Biochemist: A binder has to displace water from a protein surface, covering greasy patches while satisfying the polar groups between them. Our site, on a Pseudomonas colicin immunity protein, mixes both.

Target: MKVIKLMPDYQCFPLWSLSPDSIGNVDPEELPISQELKADLISWALKYDDTLDEEYPPDSGFSSEEDEAGFNKEGEHLFERLKAELKGYVVVLK

Starting 65-residue minibinder: RSRALEAAKEIIDRYPEDSSLAYIYALRYLKLPGPSDEDARELVEYYSEKFPEKADVLERLLRSR

This is the structural model for those sequences.
């Protein structure tokens, strides 16, 4: 069973394989999904990277609760789009 | 001396269900100019045992130090 987790983290793709035989960070280009979804996943990951405090990573964060909420809403939409386009995968958020 | 290494491991242990928080502190440690390559590798191995899905990202970061 193929399991993909949608989870942003710094300086990496926001997709993680949890399948026992292929665990790791997943480049969206490796998935059978539309070019539009690939681009939107990358754009979303780059928005997350913009919040990284490279001098002191534990201080990282969005500049407002509004920006954070908007980011999370985009993530929910991406999650639903992934579930709709990925056949043969279980898509999770955790 | 591995006091900084042990402190980083303690953060990972304190939040065993929050891979993102642990990752932020691993990034902090890996960006320090002081850790030896051996200590940095030990932290990456410790983190990867707890959060195997992030192992390849941390290996990439370790190589780019």
């Amino acid at each position: 069973m193929k399991v993909i987790k949608l989870m942003p983290d710094y300086q990496c793709f926001p997709l993680w394989s949890l399948s026992p035989d292929s665990i790791g960070n997943v480049d969206p280009e490796e998935l059978p999904i539309s070019q539009e979804l690939k681009a939107d996943l990358i754009s979303w990951a780059l928005k997350y990277d913009d919040t990284l405090d490279e001098e002191y990573p534990p201080d990282s964060g969005f500049s407002s609760e509004e920006d954070e909420a908007g980011f999370n809403k985009e993530g929910e939409h991406l999650f639903e789009r992934l579930k709709a386009e990925l056949k043969g995968y279980v898509v999770v958020l955790k | 001396r591995s006091r900084a290494l042990e402190a980083a491991k303690e953060i990972i242990d304190r939040y065993p269900e929050d891979s993102s928080l642990a990752y932020i502190y691993a990034l902090r440690y890996l960006k320090l100019p002081g850790p030896s390559d051996e200590d940095a590798r030990e932290l990456v191995e410790y983190y990867s045992e707890k959060f195997p899905e992030k192992a390849d990202v941390l290996e990439r970061l370790l190589r780019s130090r």

Structural biologist: Every structure and binding effect here is predicted by computer, not measured. Each candidate modifies the baseline, the best design so far. The starting design has no reliable placement, so its contacts are unknown.

Biochemist: Does R1Q+Y23M+L58V, in the binder's opening loop and helices 2 and 4, improve predicted binding, or is it a liability?

Structural biologist: It's a predicted liability. The placement stays uncertain, so contacts can't explain why.

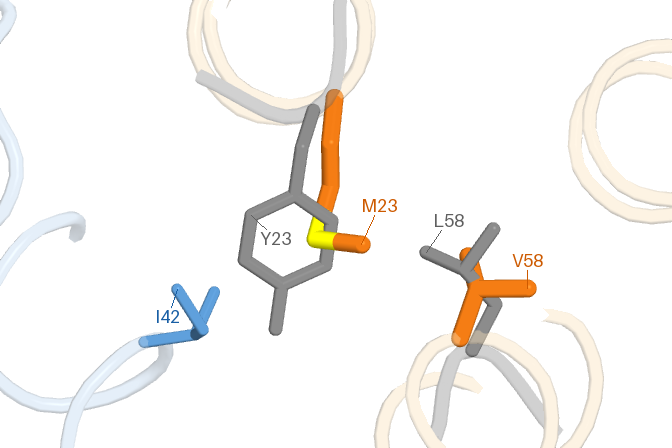
Y23M+L58V with target I42, the old binder overlaid on the new pose (old side chains gray, new orange, target residues blue). These views use one predicted model apiece and draw its polar contacts as dashes; only those that persist from model to model count as bonds in the text.

Biochemist: Consider L21I+Y23M, both in helix 2. Is it expected to raise, lower, or preserve binding?

Structural biologist: It lowers predicted binding, again without a dependable pose.

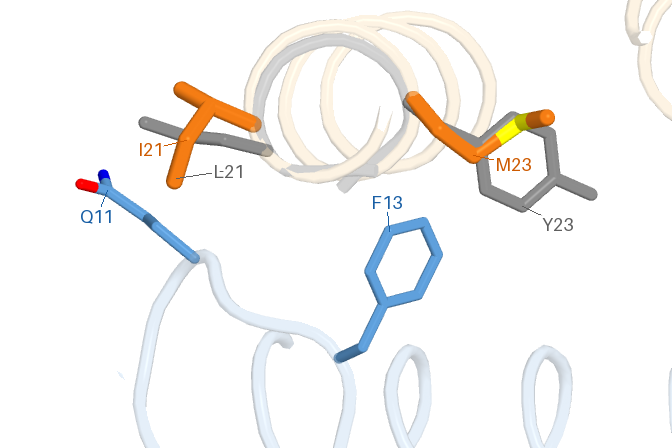
L21I+Y23M with target Q11 and F13, the old binder overlaid on the new pose.

Biochemist: Is Y23M+I24V, in the same helix, worse than the baseline?

Structural biologist: Yes, it's modelled as worse, and its interface remains undefined.

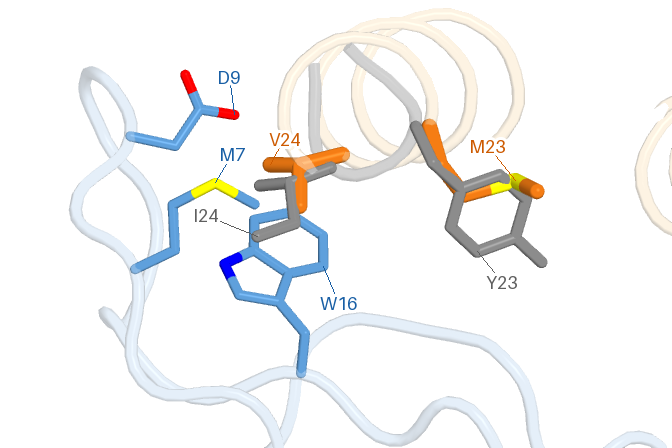
Y23M+I24V with target M7, D9 and W16, the old binder overlaid on the new pose.

Biochemist: With Y23M+L43V+D56N, spanning helices 2, 3 and 4, should we expect improvement?

Structural biologist: Yes, a large improvement is expected, making this the baseline. Binder N56 rests against target G24 and N25, hydrogen-bonding to the latter's backbone; the other two make no lasting contact. Removing a negative charge may ease that approach, though no mutation is isolated.

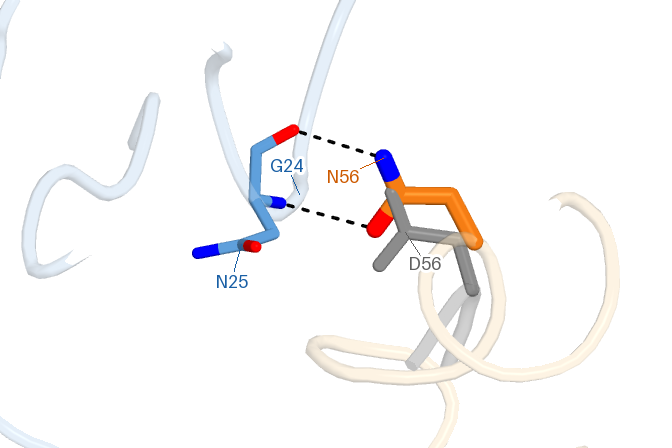
D56N with target G24 and N25.

Biochemist: Does K54R+V57I damage the interface? The binder's loop residue K54 forms a salt bridge with target D9 and touches W16, while binder V57 in helix 4 meets target C12, W16 and N25.

Structural biologist: Yes, predicted binding suffers badly, and the pose becomes unreliable. Both replacements are larger, so crowding is plausible.

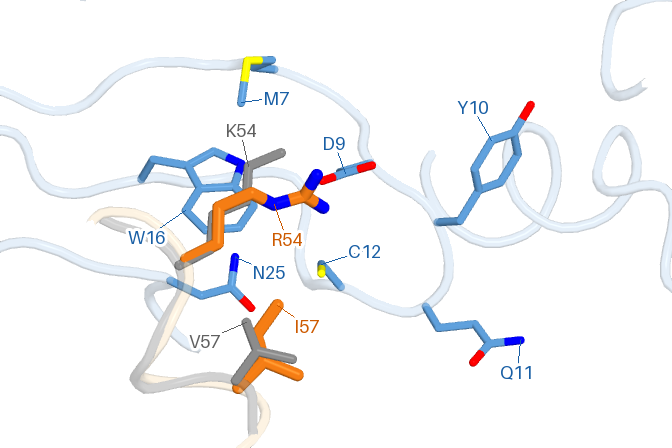
K54R+V57I overlaid on the earlier pose, with target D9, C12, W16 and N25.

Biochemist: Rank L21I+K50R against the baseline. Binder L21 lies against target P57 and P58; binder K50, in helix 3, has no consistent partner.

Structural biologist: The candidate is predicted to bind more strongly and is kept. Binder I21 touches the same prolines, and R50 stays unengaged. Isoleucine's branch near the backbone may fit those rings better.

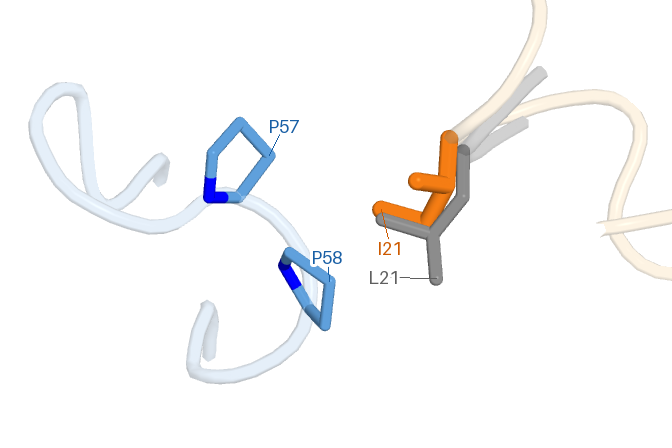
L21I with target P57 and P58.

Biochemist: Is K9R+I24V an improvement or a liability? Binder K9, in helix 1, lacks stable contacts, whereas I24 touches target Y10, Q11, L52 and P57.

Structural biologist: A liability, by prediction. Binder V24 no longer reaches target Q11. Binder K31 also loses its hydrogen bond to that glutamine, and binder R28 its packing against target P57. Those losses may explain the decline in this combination.

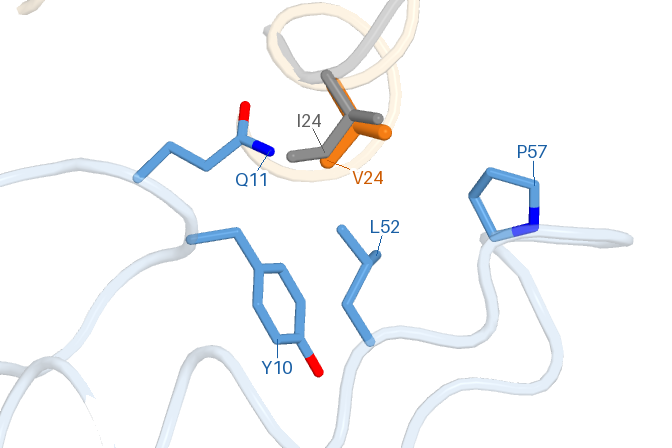
I24V with target Y10, Q11, L52 and P57.

Biochemist: Consider L27N+K54R. Binder L27, in helix 2, leans on target Q11, and binder K54 engages target D9 and W16. Does modelled binding rise, fall, or hold?

Structural biologist: Computed binding falls sharply. Binder R54 keeps both partners, and N27 hydrogen-bonds to target Q11, but binder K31's bond there disappears. Perhaps asparagine competes with that lysine while giving up hydrophobic packing.

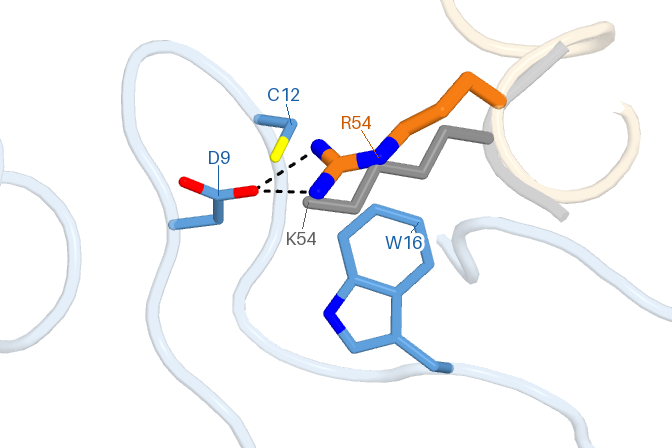
K54R with target D9, C12 and W16.

Biochemist: Is I21L+I24L worse than the baseline? Together these isoleucines cover target Y10, Q11, L52, P57 and P58.

Structural biologist: Yes, it's predicted to be much worse, with no trustworthy placement. Leucine and isoleucine are isomers, which suggests shape matters beyond greasiness.

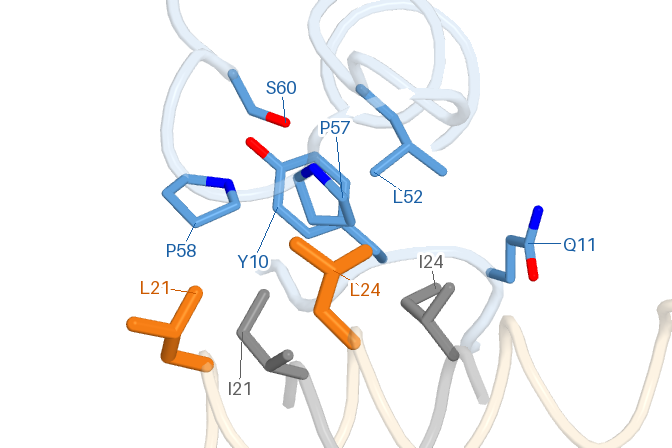
I21L+I24L with target Y10, Q11, L52, P57 and P58.

Biochemist: Should we expect improvement from Y29F+L61A? Neither binder residue, in helices 2 and 4 respectively, consistently touches the target.

Structural biologist: Yes, improvement is expected, and both carry forward. The replacements make no regular contact either, so the interface doesn't explain the gain.

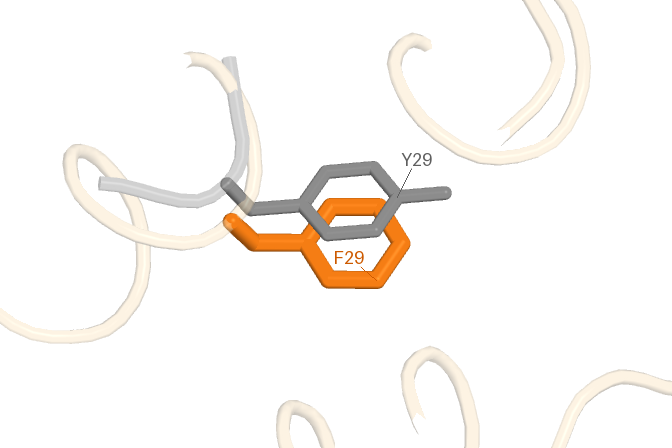
Y29F, with no target residue close enough to draw.

Biochemist: Would I21L+R60Q damage the interface? Binder I21 covers the target prolines, while binder R60, in helix 4, lies against target F13 and hydrogen-bonds to N25.

Structural biologist: Yes, modelled binding suffers greatly, and the pose turns uncertain. Glutamine may be too short to serve both of arginine's partners, although the leucine could also contribute.

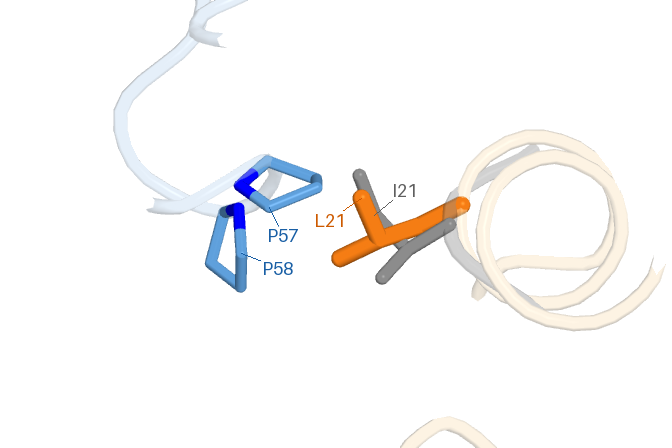
I21L overlaid on the earlier pose, with target P57 and P58.

Biochemist: Which is predicted to bind more strongly, S20K+I24V or the baseline? Binder S20, in helix 2, hydrogen-bonds to target D9, and binder I24 occupies the patch around target Y10.

Structural biologist: The baseline, by a wide predicted margin. The candidate has no settled placement. Despite its complementary charge, lysine may be too long for serine's spot.

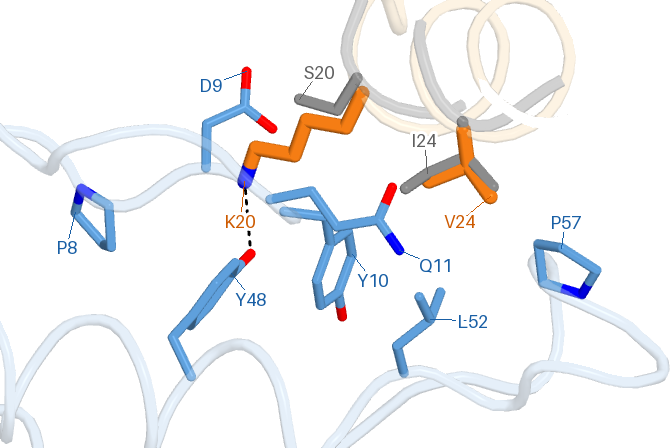
S20K+I24V with target D9, Y10, Q11, L52 and P57.

Biochemist: Does R14E+R28Q help or hurt? Binder R14, in helix 1, has no regular partner; R28, in helix 2, touches target P57 and hydrogen-bonds to the backbone of target E54.

Structural biologist: It helps predicted binding and becomes the baseline. Binder Q28 keeps the backbone bond without the proline contact. Reducing positive charge might benefit the binder, but the contacts don't account for the gain.

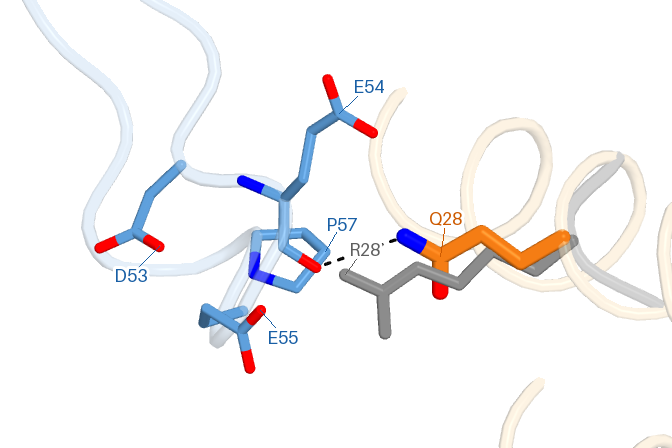
R28Q with target D53, E54, E55 and P57.

Biochemist: Consider I24L+R60A. Binder I24 covers the patch around target Y10, and binder R60 engages target F13 and N25. Is predicted binding raised, lowered, or preserved?

Structural biologist: It's predicted to drop a long way, leaving no reliable pose. Alanine cannot supply arginine's side-chain hydrogen bond, and leucine may fit poorly; either could contribute.

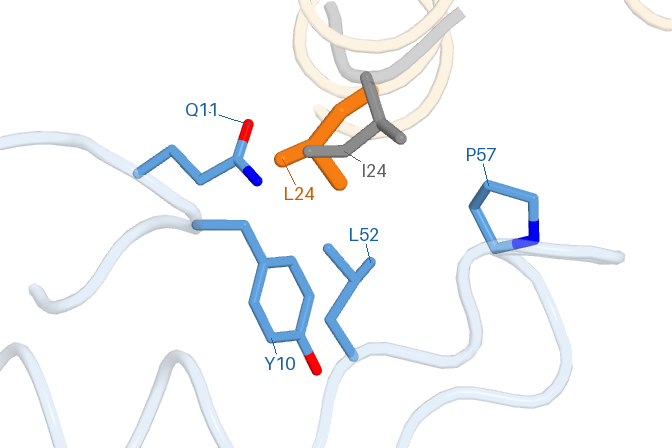
I24L with target Y10, Q11, L52 and P57.

Biochemist: Is I11D+I24V worse than the baseline? Binder I11, in helix 1, makes no lasting contact; I24 still meets target Y10, Q11, L52 and P57.

Structural biologist: No, it's predicted to be better, so both mutations are kept. Binder D11 is unengaged and V24 again misses target Q11, but this time binder K31 retains its hydrogen bond. No new contact explains the gain. Valine's effect may depend on the surrounding sequence, and neither mutation can take sole credit.

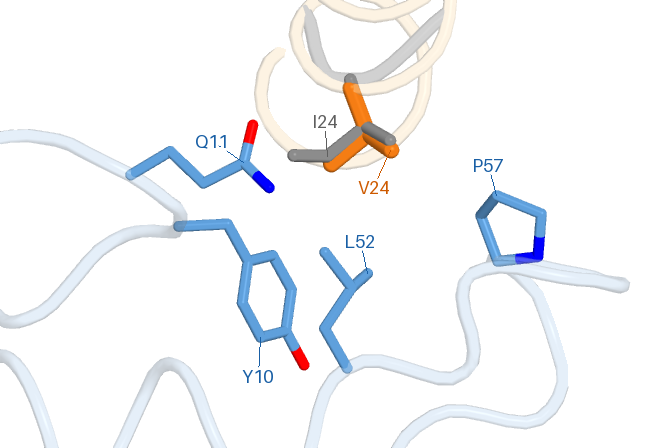
I24V with target Y10, Q11, L52 and P57.

Biochemist: Should we expect Y15Q+R60K to improve on the baseline? The binder's loop residue Y15 rests on target P58, and binder R60 still engages target F13 and N25.

Structural biologist: No, a steep decline is expected. Binder Q15 only grazes target P58, and binder K60 scarcely reaches target N25. Binder M23 loses the packing it has by now against target D9, and binder K31 its bond to target Q11. The flat aromatic and guanidinium groups probably offer surfaces their replacements cannot match.

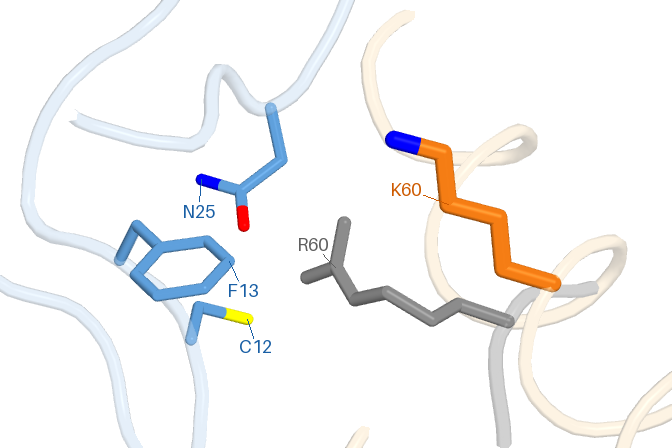
R60K with target C12, F13 and N25.

Biochemist: Which design is best overall?

Structural biologist: The one carrying I11D+R14E+L21I+Y23M+I24V+R28Q+Y29F+L43V+K50R+D56N+L61A. It is predicted to bind far better than the start, with a confidently modelled interface.

Final sequence: RSRALEAAKEDIDEYPEDSSIAMVYALQFLKLPGPSDEDAREVVEYYSERFPEKANVLERALRSR

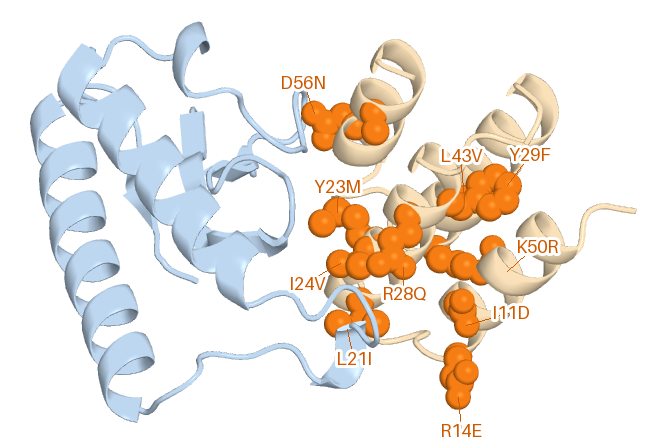
The final complex, with the target pale blue, the binder pale orange and side chains differing from the start as orange spheres.

Biochemist: What does this target want from a binder?

Structural biologist: The predictions favor two contact regions. Around helix 2, binder Y15, I21, V24 and Y25 cover target Y10, L52, P57 and P58 with aromatic and beta-branched side chains. Binder M23 and L27 lie against target D9 and Q11, while the binder's small S20 and long K31 hydrogen-bond to those same residues. Binder Q28 reaches the target's E54 backbone.

Around helix 4, they favor lysine at binder position 54 for target D9 and W16, a neutral amide at 56 for target N25, compact valine at 57 against target C12 and W16, and arginine at 60 for target F13 and N25.

They disfavor combinations with leucine at binder position 21 or 24, lysine at 20, amides at 15 or 27, larger residues at 54 or 57, or shorter ones at 60. Because every candidate combines mutations, these individual preferences remain inferences.